User: The target is a STAS/SEC14 domain-containing protein from Verrucomicrobiaceae.

Target sequence: MSATLLDAADGIVTITINGRLSPEDLAAAHASAGAYLREWAGGSLLIHGEHFQGWTREGDWADLAFQTANDDLIRKMAIVGDTRWQDLVVIFTAKRMRPFPIEYFPIGQTDEALAWLKS

Starting antibody Fv: VH: EVQLVQSGAEVKKPGDSLKISCKGSGYGSIFDFEGWVRQKPGKGLEWMGIITIFFLIKRYSPSSLGQVSISVDKSISTAYLQWSSLKASDTAMYYCARMIYREEKKRNHYFLEYWGQGTLVTVSS VL: QSVLTQPPSVSAAPGQKVTISCSGSNSNFKSKRFSWYQQLPETAPKLLIYENNNRPSGIPDRFSGSKSGTSATLGITGLQTGDEADYYCGTSDVAELTTVFGTGTKVTVL

Modelled complex:
Amino acid sequence: MSATLLDAADGIVTITINGRLSPEDLAAAHASAGAYLREWAGGSLLIHGEHFQGWTREGDWADLAFQTANDDLIRKMAIVGDTRWQDLVVIFTAKRMRPFPIEYFPIGQTDEALAWLKS
Amino acid sequence: EVQLVQSGAEVKKPGDSLKISCKGSGYGSIFDFEGWVRQKPGKGLEWMGIITIFFLIKRYSPSSLGQVSISVDKSISTAYLQWSSLKASDTAMYYCARMIYREEKKRNHYFLEYWGQGTLVTVSS
Amino acid sequence: QSVLTQPPSVSAAPGQKVTISCSGSNSNFKSKRFSWYQQLPETAPKLLIYENNNRPSGIPDRFSGSKSGTSATLGITGLQTGDEADYYCGTSDVAELTTVFGTGTKVTVL
Repeated sequence: MSATLLDAADGIVTITINGRLSPEDLAAAHASAGAYLREWAGGSLLIHGEHFQGWTREGDWADLAFQTANDDLIRKMAIVGDTRWQDLVVIFTAKRMRPFPIEYFPIGQTDEALAWLKS
Repeated sequence: EVQLVQSGAEVKKPGDSLKISCKGSGYGSIFDFEGWVRQKPGKGLEWMGIITIFFLIKRYSPSSLGQVSISVDKSISTAYLQWSSLKASDTAMYYCARMIYREEKKRNHYFLEYWGQGTLVTVSS
Repeated sequence: QSVLTQPPSVSAAPGQKVTISCSGSNSNFKSKRFSWYQQLPETAPKLLIYENNNRPSGIPDRFSGSKSGTSATLGITGLQTGDEADYYCGTSDVAELTTVFGTGTKVTVL
């Protein structure tokens, strides 16, 4: 699976992205994350993209139902990944249009990402 | 090579609705963008807005926000610019343009590579 | 309030060189890559220069671009009557989904 929920603790849901991301795998991981956000009445997201290799061309990328359903429950989102993807990730996440901050951290800066999520 | 073909010239009255189209030959990447550029008579180029073709994420210029709608139908490789109520000040040439993202090792390409031929919209009472 | 300012017009005789400046209004343009667009009379704009100094296939090498700080320059050598057009500089920000065009420069061949 190209996206999986790795951990949910201390108000942070951690999702790992491996290989080429598919919209189906992302939607499933988001549904799992949404369950924790609802249970906690809010929380933060940590996205591990150290092995991310782009997006699939197939699938319905226009289905953003998770984002509409859960945006008011997300406090912060941190993304850790290769800097080659940073500009495209800003587009993909619609960072400037979201009601919560999204920040991108290079590979090797997971501790900085966690500190930012908790600040 | 991408070829963008726009719908024909329109003569309208204030208050009319209008939807103009821009058909391309296909999309090269999930990050291909379709943009709209306005040129009022005797004036320069003015960016109106852009849509990401696969994600349908949109950004409008301040002057276009709330005045016009941009949309895409991927199945027929066609972008649209739509007004619910035209004004005389909407008289202009409207160009579509496409930024093609190439999946090379470079980060991205920041330019309007392909342009449609333009659609003249005339709004007069 | 980002603006790209160009001279309204430039002119020269056939065979001469013209340059067109494109001045960014603030320091944010230091990190931007500039493109140039040619608009021949009654035609759609065409990409002429991308990423400061690159020519697409089919653009002759007498068109050149450069950048210094917050400003860009388009050079046209060997000026021909077919070069009479409006020229626009521009920057696009993929992450912000924004584009800024310059004010435009009319080139007249005397």

Reply: All structures and binding effects here are computed predictions that only experiments could confirm.

User: Numbering each chain sequentially, what happens with VH T to K at position 52 and R to Q at position 107?

Reply: Predicted affinity decreases. VH T52 grazes target I91, while VH R107 has no stable contact. The variant cannot be placed reliably, so its contacts offer no explanation.

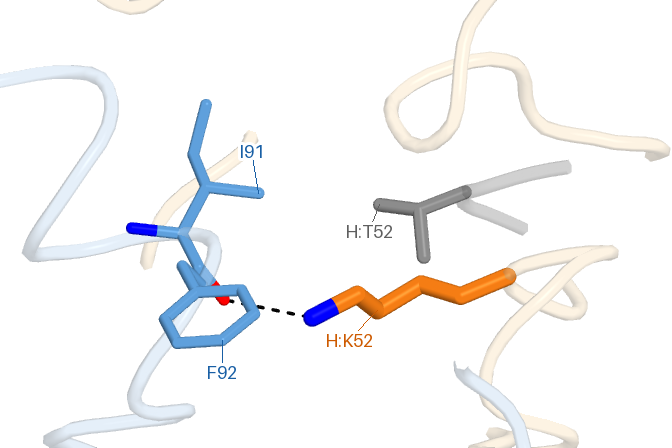
VH T to K at position 52 near target I91 and F92, with the old side chain gray, the new one orange and target residues blue. In every panel, a dashed line is a polar contact in that particular model; the discussion ignores those that don't recur across predictions.

User: What about VH F to W at position 33 and L to F at position 112?

Reply: Predicted binding is about the same. Either ring at VH 33 rests on target I91, and neither residue at VH 112 engages steadily. VH F31 loses target I91 and F92, and VH I57 loses target A94, without evident net cost.

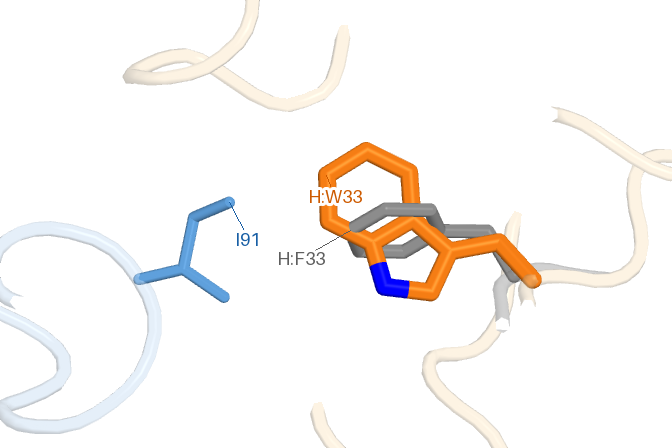
VH F to W at position 33 beside target I91.

User: And VH R to K at position 107 with VL V to Y at position 94?

Reply: The pair is computed to be neutral. The tyrosine keeps valine's contact with target I91 and adds L88, while VH 107 stays unengaged. However, VH E103 loses its salt bridge to target R20, and VL A95 leaves target V90, perhaps offsetting the gain.

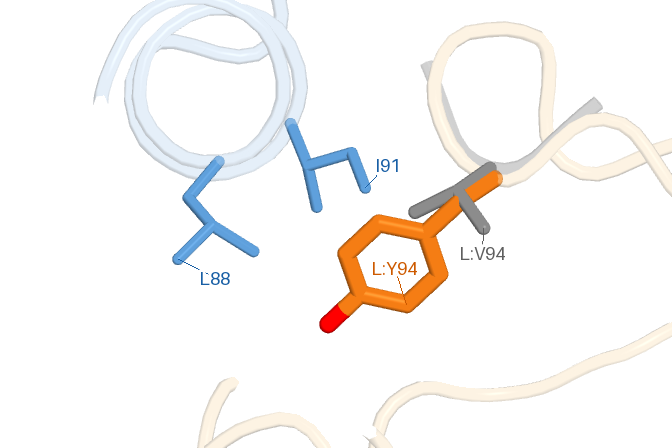
VL V to Y at position 94 with target L88 and I91.

User: How do VH F to I at position 54 and R to Y at position 59 fare?

Reply: They are roughly level with the reference by the score. VH Y59 removes a positive charge near target R96 and lies against R96 and M97. Meanwhile, VH 54 gives up faint contact with target W61 and A62, and VL A95 loses target V90.

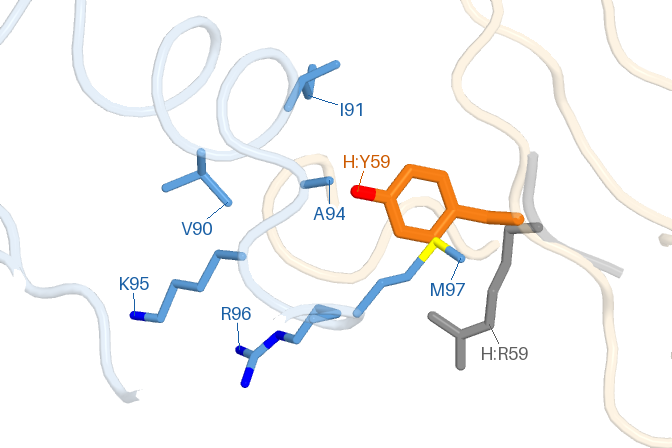
VH R to Y at position 59 near target R96 and M97.

User: What of VH I to F at position 30 and R to G at position 59?

Reply: Predicted affinity hardly moves, so the starting design remains the reference. VH F30 extends contact from target W55 to T56 and R57, and glycine removes the charge near target R96. VH F55 gains target W55, while VH F31 loses target F92.

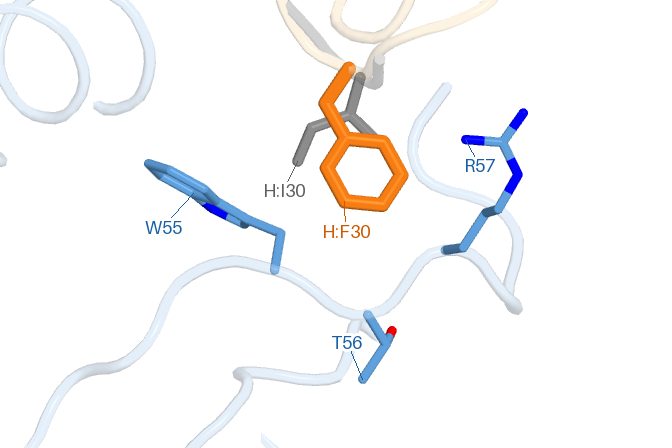
VH I to F at position 30 with target W55, T56 and R57.

User: Suppose VH takes I to L at position 30 and F to Y at position 31?

Reply: This step is predicted to boost binding, and both changes enter the reference. VH L30 keeps target W55 and adds R57. VH Y31 keeps target W55 and L88 but trades I91 and F92 for W85. Elsewhere, VH F55 gains target W55, and VH I57 replaces VL V94 against target I91. The loop may fit better around target W55, though neither change can be credited alone.

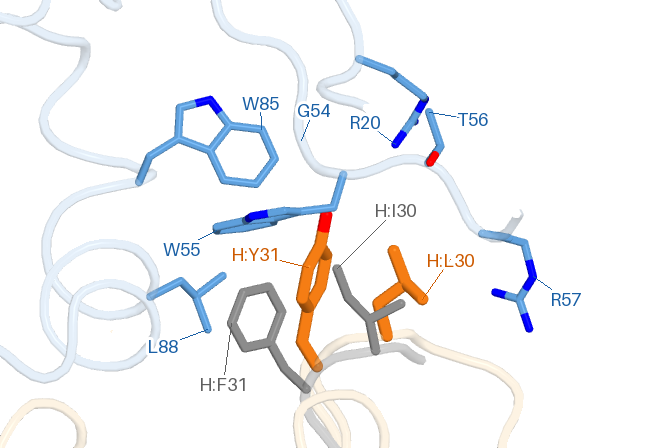
VH I to L at position 30 and F to Y at position 31 around target W55, R57, W85 and L88.

User: From there, what about VH Y to H at position 31 with VL A to N at position 95?

Reply: The result is inferior by the score. The smaller histidine retains target L88 but loses W55 and W85. VL N95 meets target V90 as alanine does, and VL V94 takes over target I91 from VL L97. Lost aromatic packing may contribute.

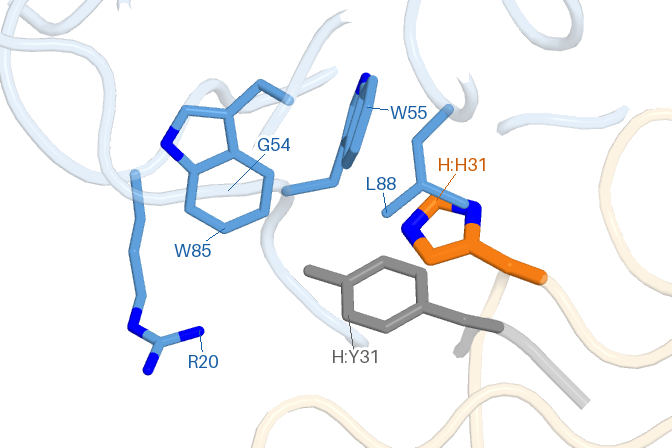
VH Y to H at position 31 near target W55, W85 and L88.

User: And VH F to N at position 54 with H to K at position 109?

Reply: These changes are computed to be unfavorable. VH F54 lies against target R57 in the reference, whereas asparagine only brushes target T56, R57 and W61. VH 109 has no lasting contact either way, so losing a nonpolar surface beside the arginine is a plausible cause.

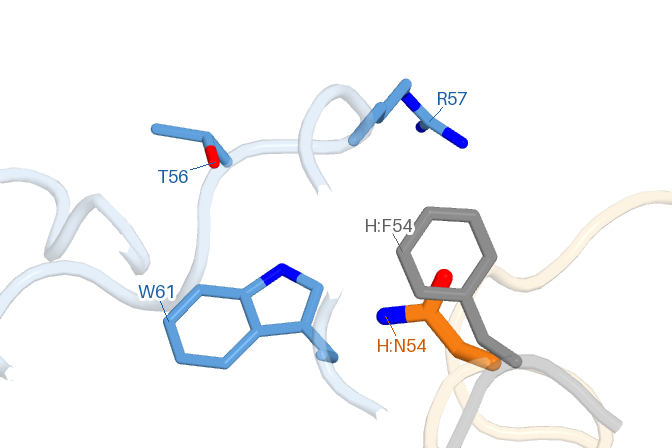
VH F to N at position 54 with target T56, R57 and W61.

User: What follows from VH Y to A at position 31 and Y to L at position 110?

Reply: They are predicted to diminish binding. Alanine loses target W55 and W85 and scarcely reaches L88. VH 110 loses its light touch on target L88, and VL A95 leaves target V90. A methyl group is probably too small to replace the ring at VH 31.

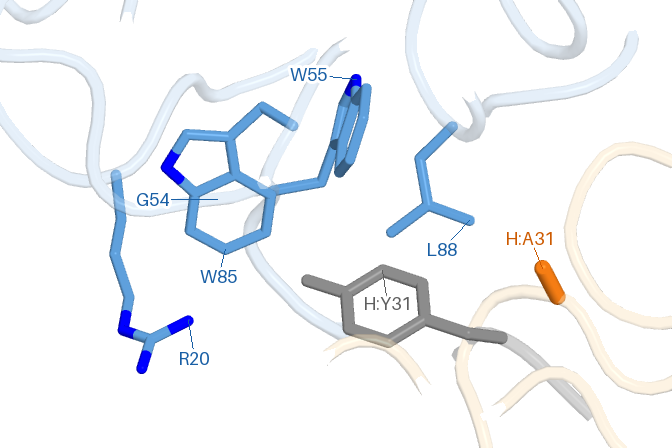
VH Y to A at position 31 near target W55, W85 and L88.

User: How about VH Y to H at position 31 with F to L at position 33?

Reply: Predicted affinity increases, making this the reference. VH H31 holds target W55 and L88, though not W85. VH L33 and I57 no longer engage target I91, but VH Y27 gains a backbone hydrogen bond to target R57. Histidine also appears in a losing pair, so its value seems to depend on context; the smaller VH L33 may let the loop settle differently.

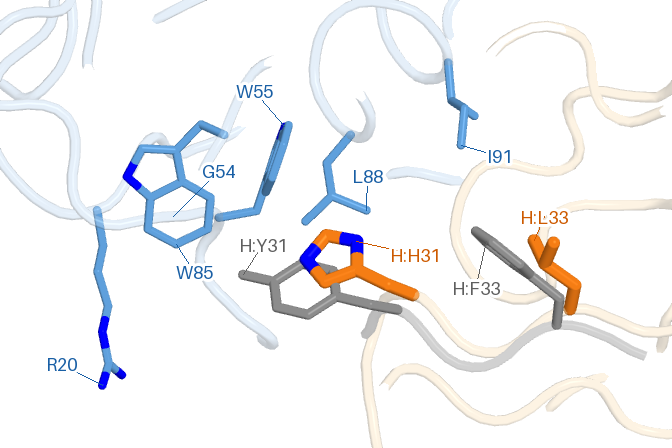
VH Y to H at position 31 and F to L at position 33 with target W55, L88 and I91.

User: What do VH T to Y at position 52 and K to F at position 58 do?

Reply: This step is inferior by the score. Tyrosine presses on target L88 and I91, where threonine only skims I91, and VH 58 loses marginal contact with target M97. Despite some new packing nearby, the VH Y27 hydrogen bond disappears, VH L30 loses target W55, and VH I57 loses target F92. Bulk at VH 52 may displace its neighbors.

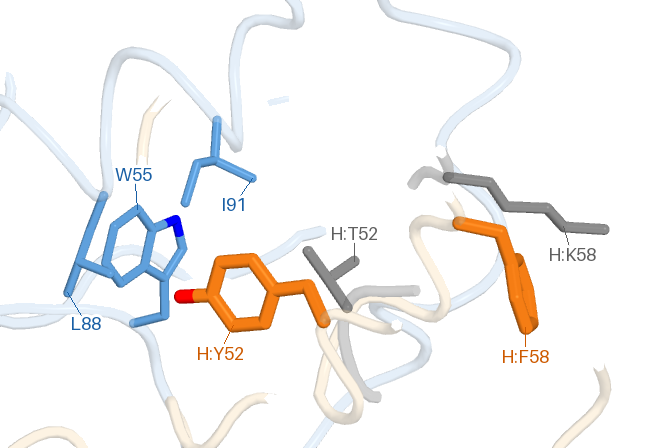
VH T to Y at position 52 and K to F at position 58 with target W55, L88 and I91.

User: And VH F to R at position 54 with VL E to W at position 96?

Reply: Predicted affinity decreases sharply. VH 54 leaves target R57 for W55 and a hydrogen bond to the T56 backbone. VL W96 touches target R96 but cannot keep glutamate's salt bridge. The antibody shifts, making other contacts but breaking the backbone hydrogen bonds from VH Y27 and G28 to target R57. Both changes make the binder more positive near target arginines, which likely hurts.

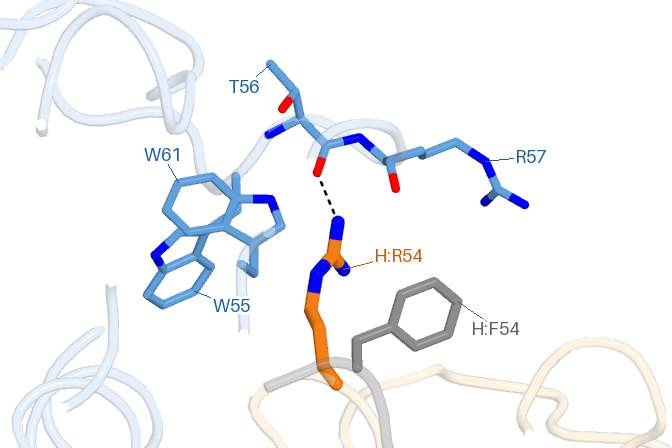
VH F to R at position 54 among target W55, T56, R57 and W61.

User: What about VH F to I at position 55 and L to N at position 56?

Reply: They are computed to be strongly unfavorable. In the reference, VH F55 nestles among target W55, W61, L64 and F92, and VH L56 covers target A62. The variant has no dependable modelled position, suggesting that this hydrophobic pair anchors the antibody.

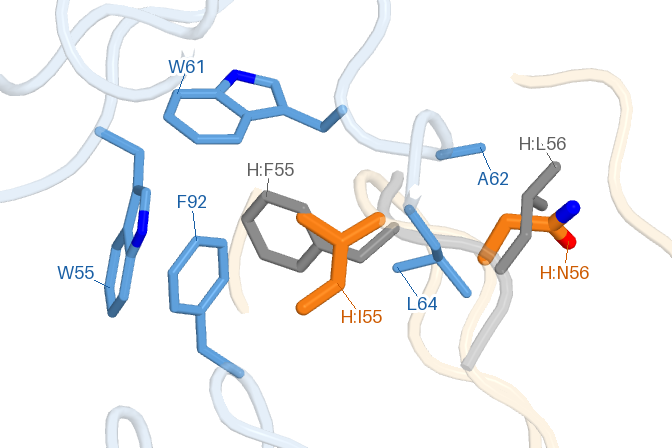
VH F to I at position 55 and L to N at position 56 with target W55, W61, A62, L64 and F92.

User: And VH E to Y at position 103 with VL A to Q at position 95?

Reply: The pair is superior by the score and is kept. VH Y103 still lies against target R84, without glutamate's salt bridge. VL Q95 retains target V90 and reaches D87 with a hydrogen bond. VH Y101 and N108 gain hydrogen bonds to target R84 and D87, respectively, so this polar network may outweigh the lost charge pair.

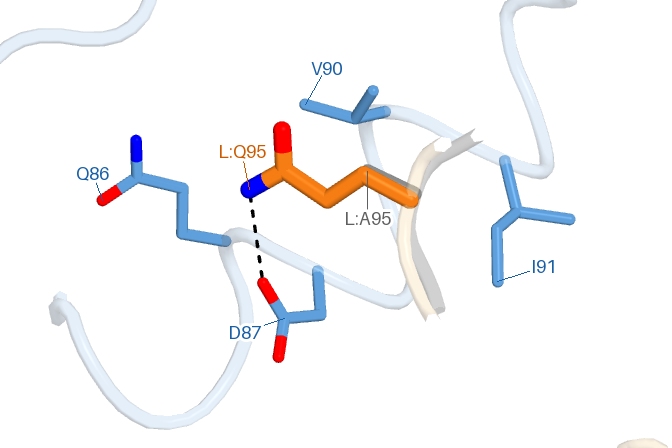
VL A to Q at position 95 near target D87 and V90.

User: Which design is best overall, and what does this target want?

Reply: The current reference is far superior to the start by the score, carrying VH L30, H31, L33 and Y103 with VL Q95.

Final design: VH: EVQLVQSGAEVKKPGDSLKISCKGSGYGSLHDLEGWVRQKPGKGLEWMGIITIFFLIKRYSPSSLGQVSISVDKSISTAYLQWSSLKASDTAMYYCARMIYRYEKKRNHYFLEYWGQGTLVTVSS VL: QSVLTQPPSVSAAPGQKVTISCSGSNSNFKSKRFSWYQQLPETAPKLLIYENNNRPSGIPDRFSGSKSGTSATLGITGLQTGDEADYYCGTSDVQELTTVFGTGTKVTVL

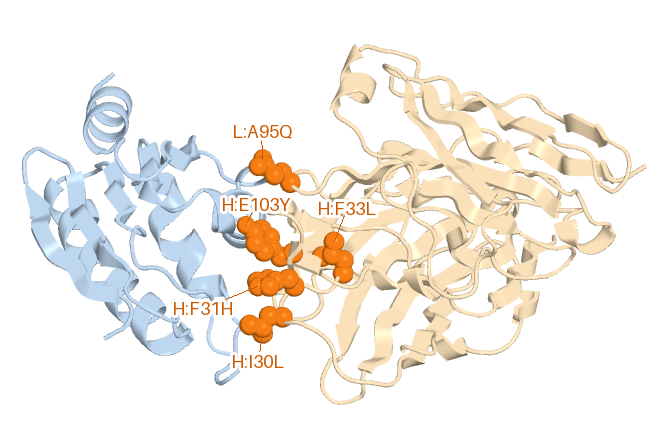
The final complex, with the target pale blue, the binder pale orange and side chains that differ from the start as orange spheres.

The predictions favor hydrophobic cover for the target's aromatic patch: VH F55 against target W55, W61 and F92, flanked by VH L56 and I57. They also favor VH L30 and a ring at VH 31 around target W55 and L88, with a backbone hydrogen bond from VH G28 to target R57. On the target's helices, they favor hydrogen-bonding side chains at VH 101, VH 108 and VL 95 facing target R84 and D87, and an acidic VL 96 opposite target R96.

They argue against large residues at VH 52, polar or positive ones at VH 54, alanine at VH 31, and eroding the hydrophobic pair at VH 55 and 56. Because the changes come in pairs, each single-position preference remains an inference.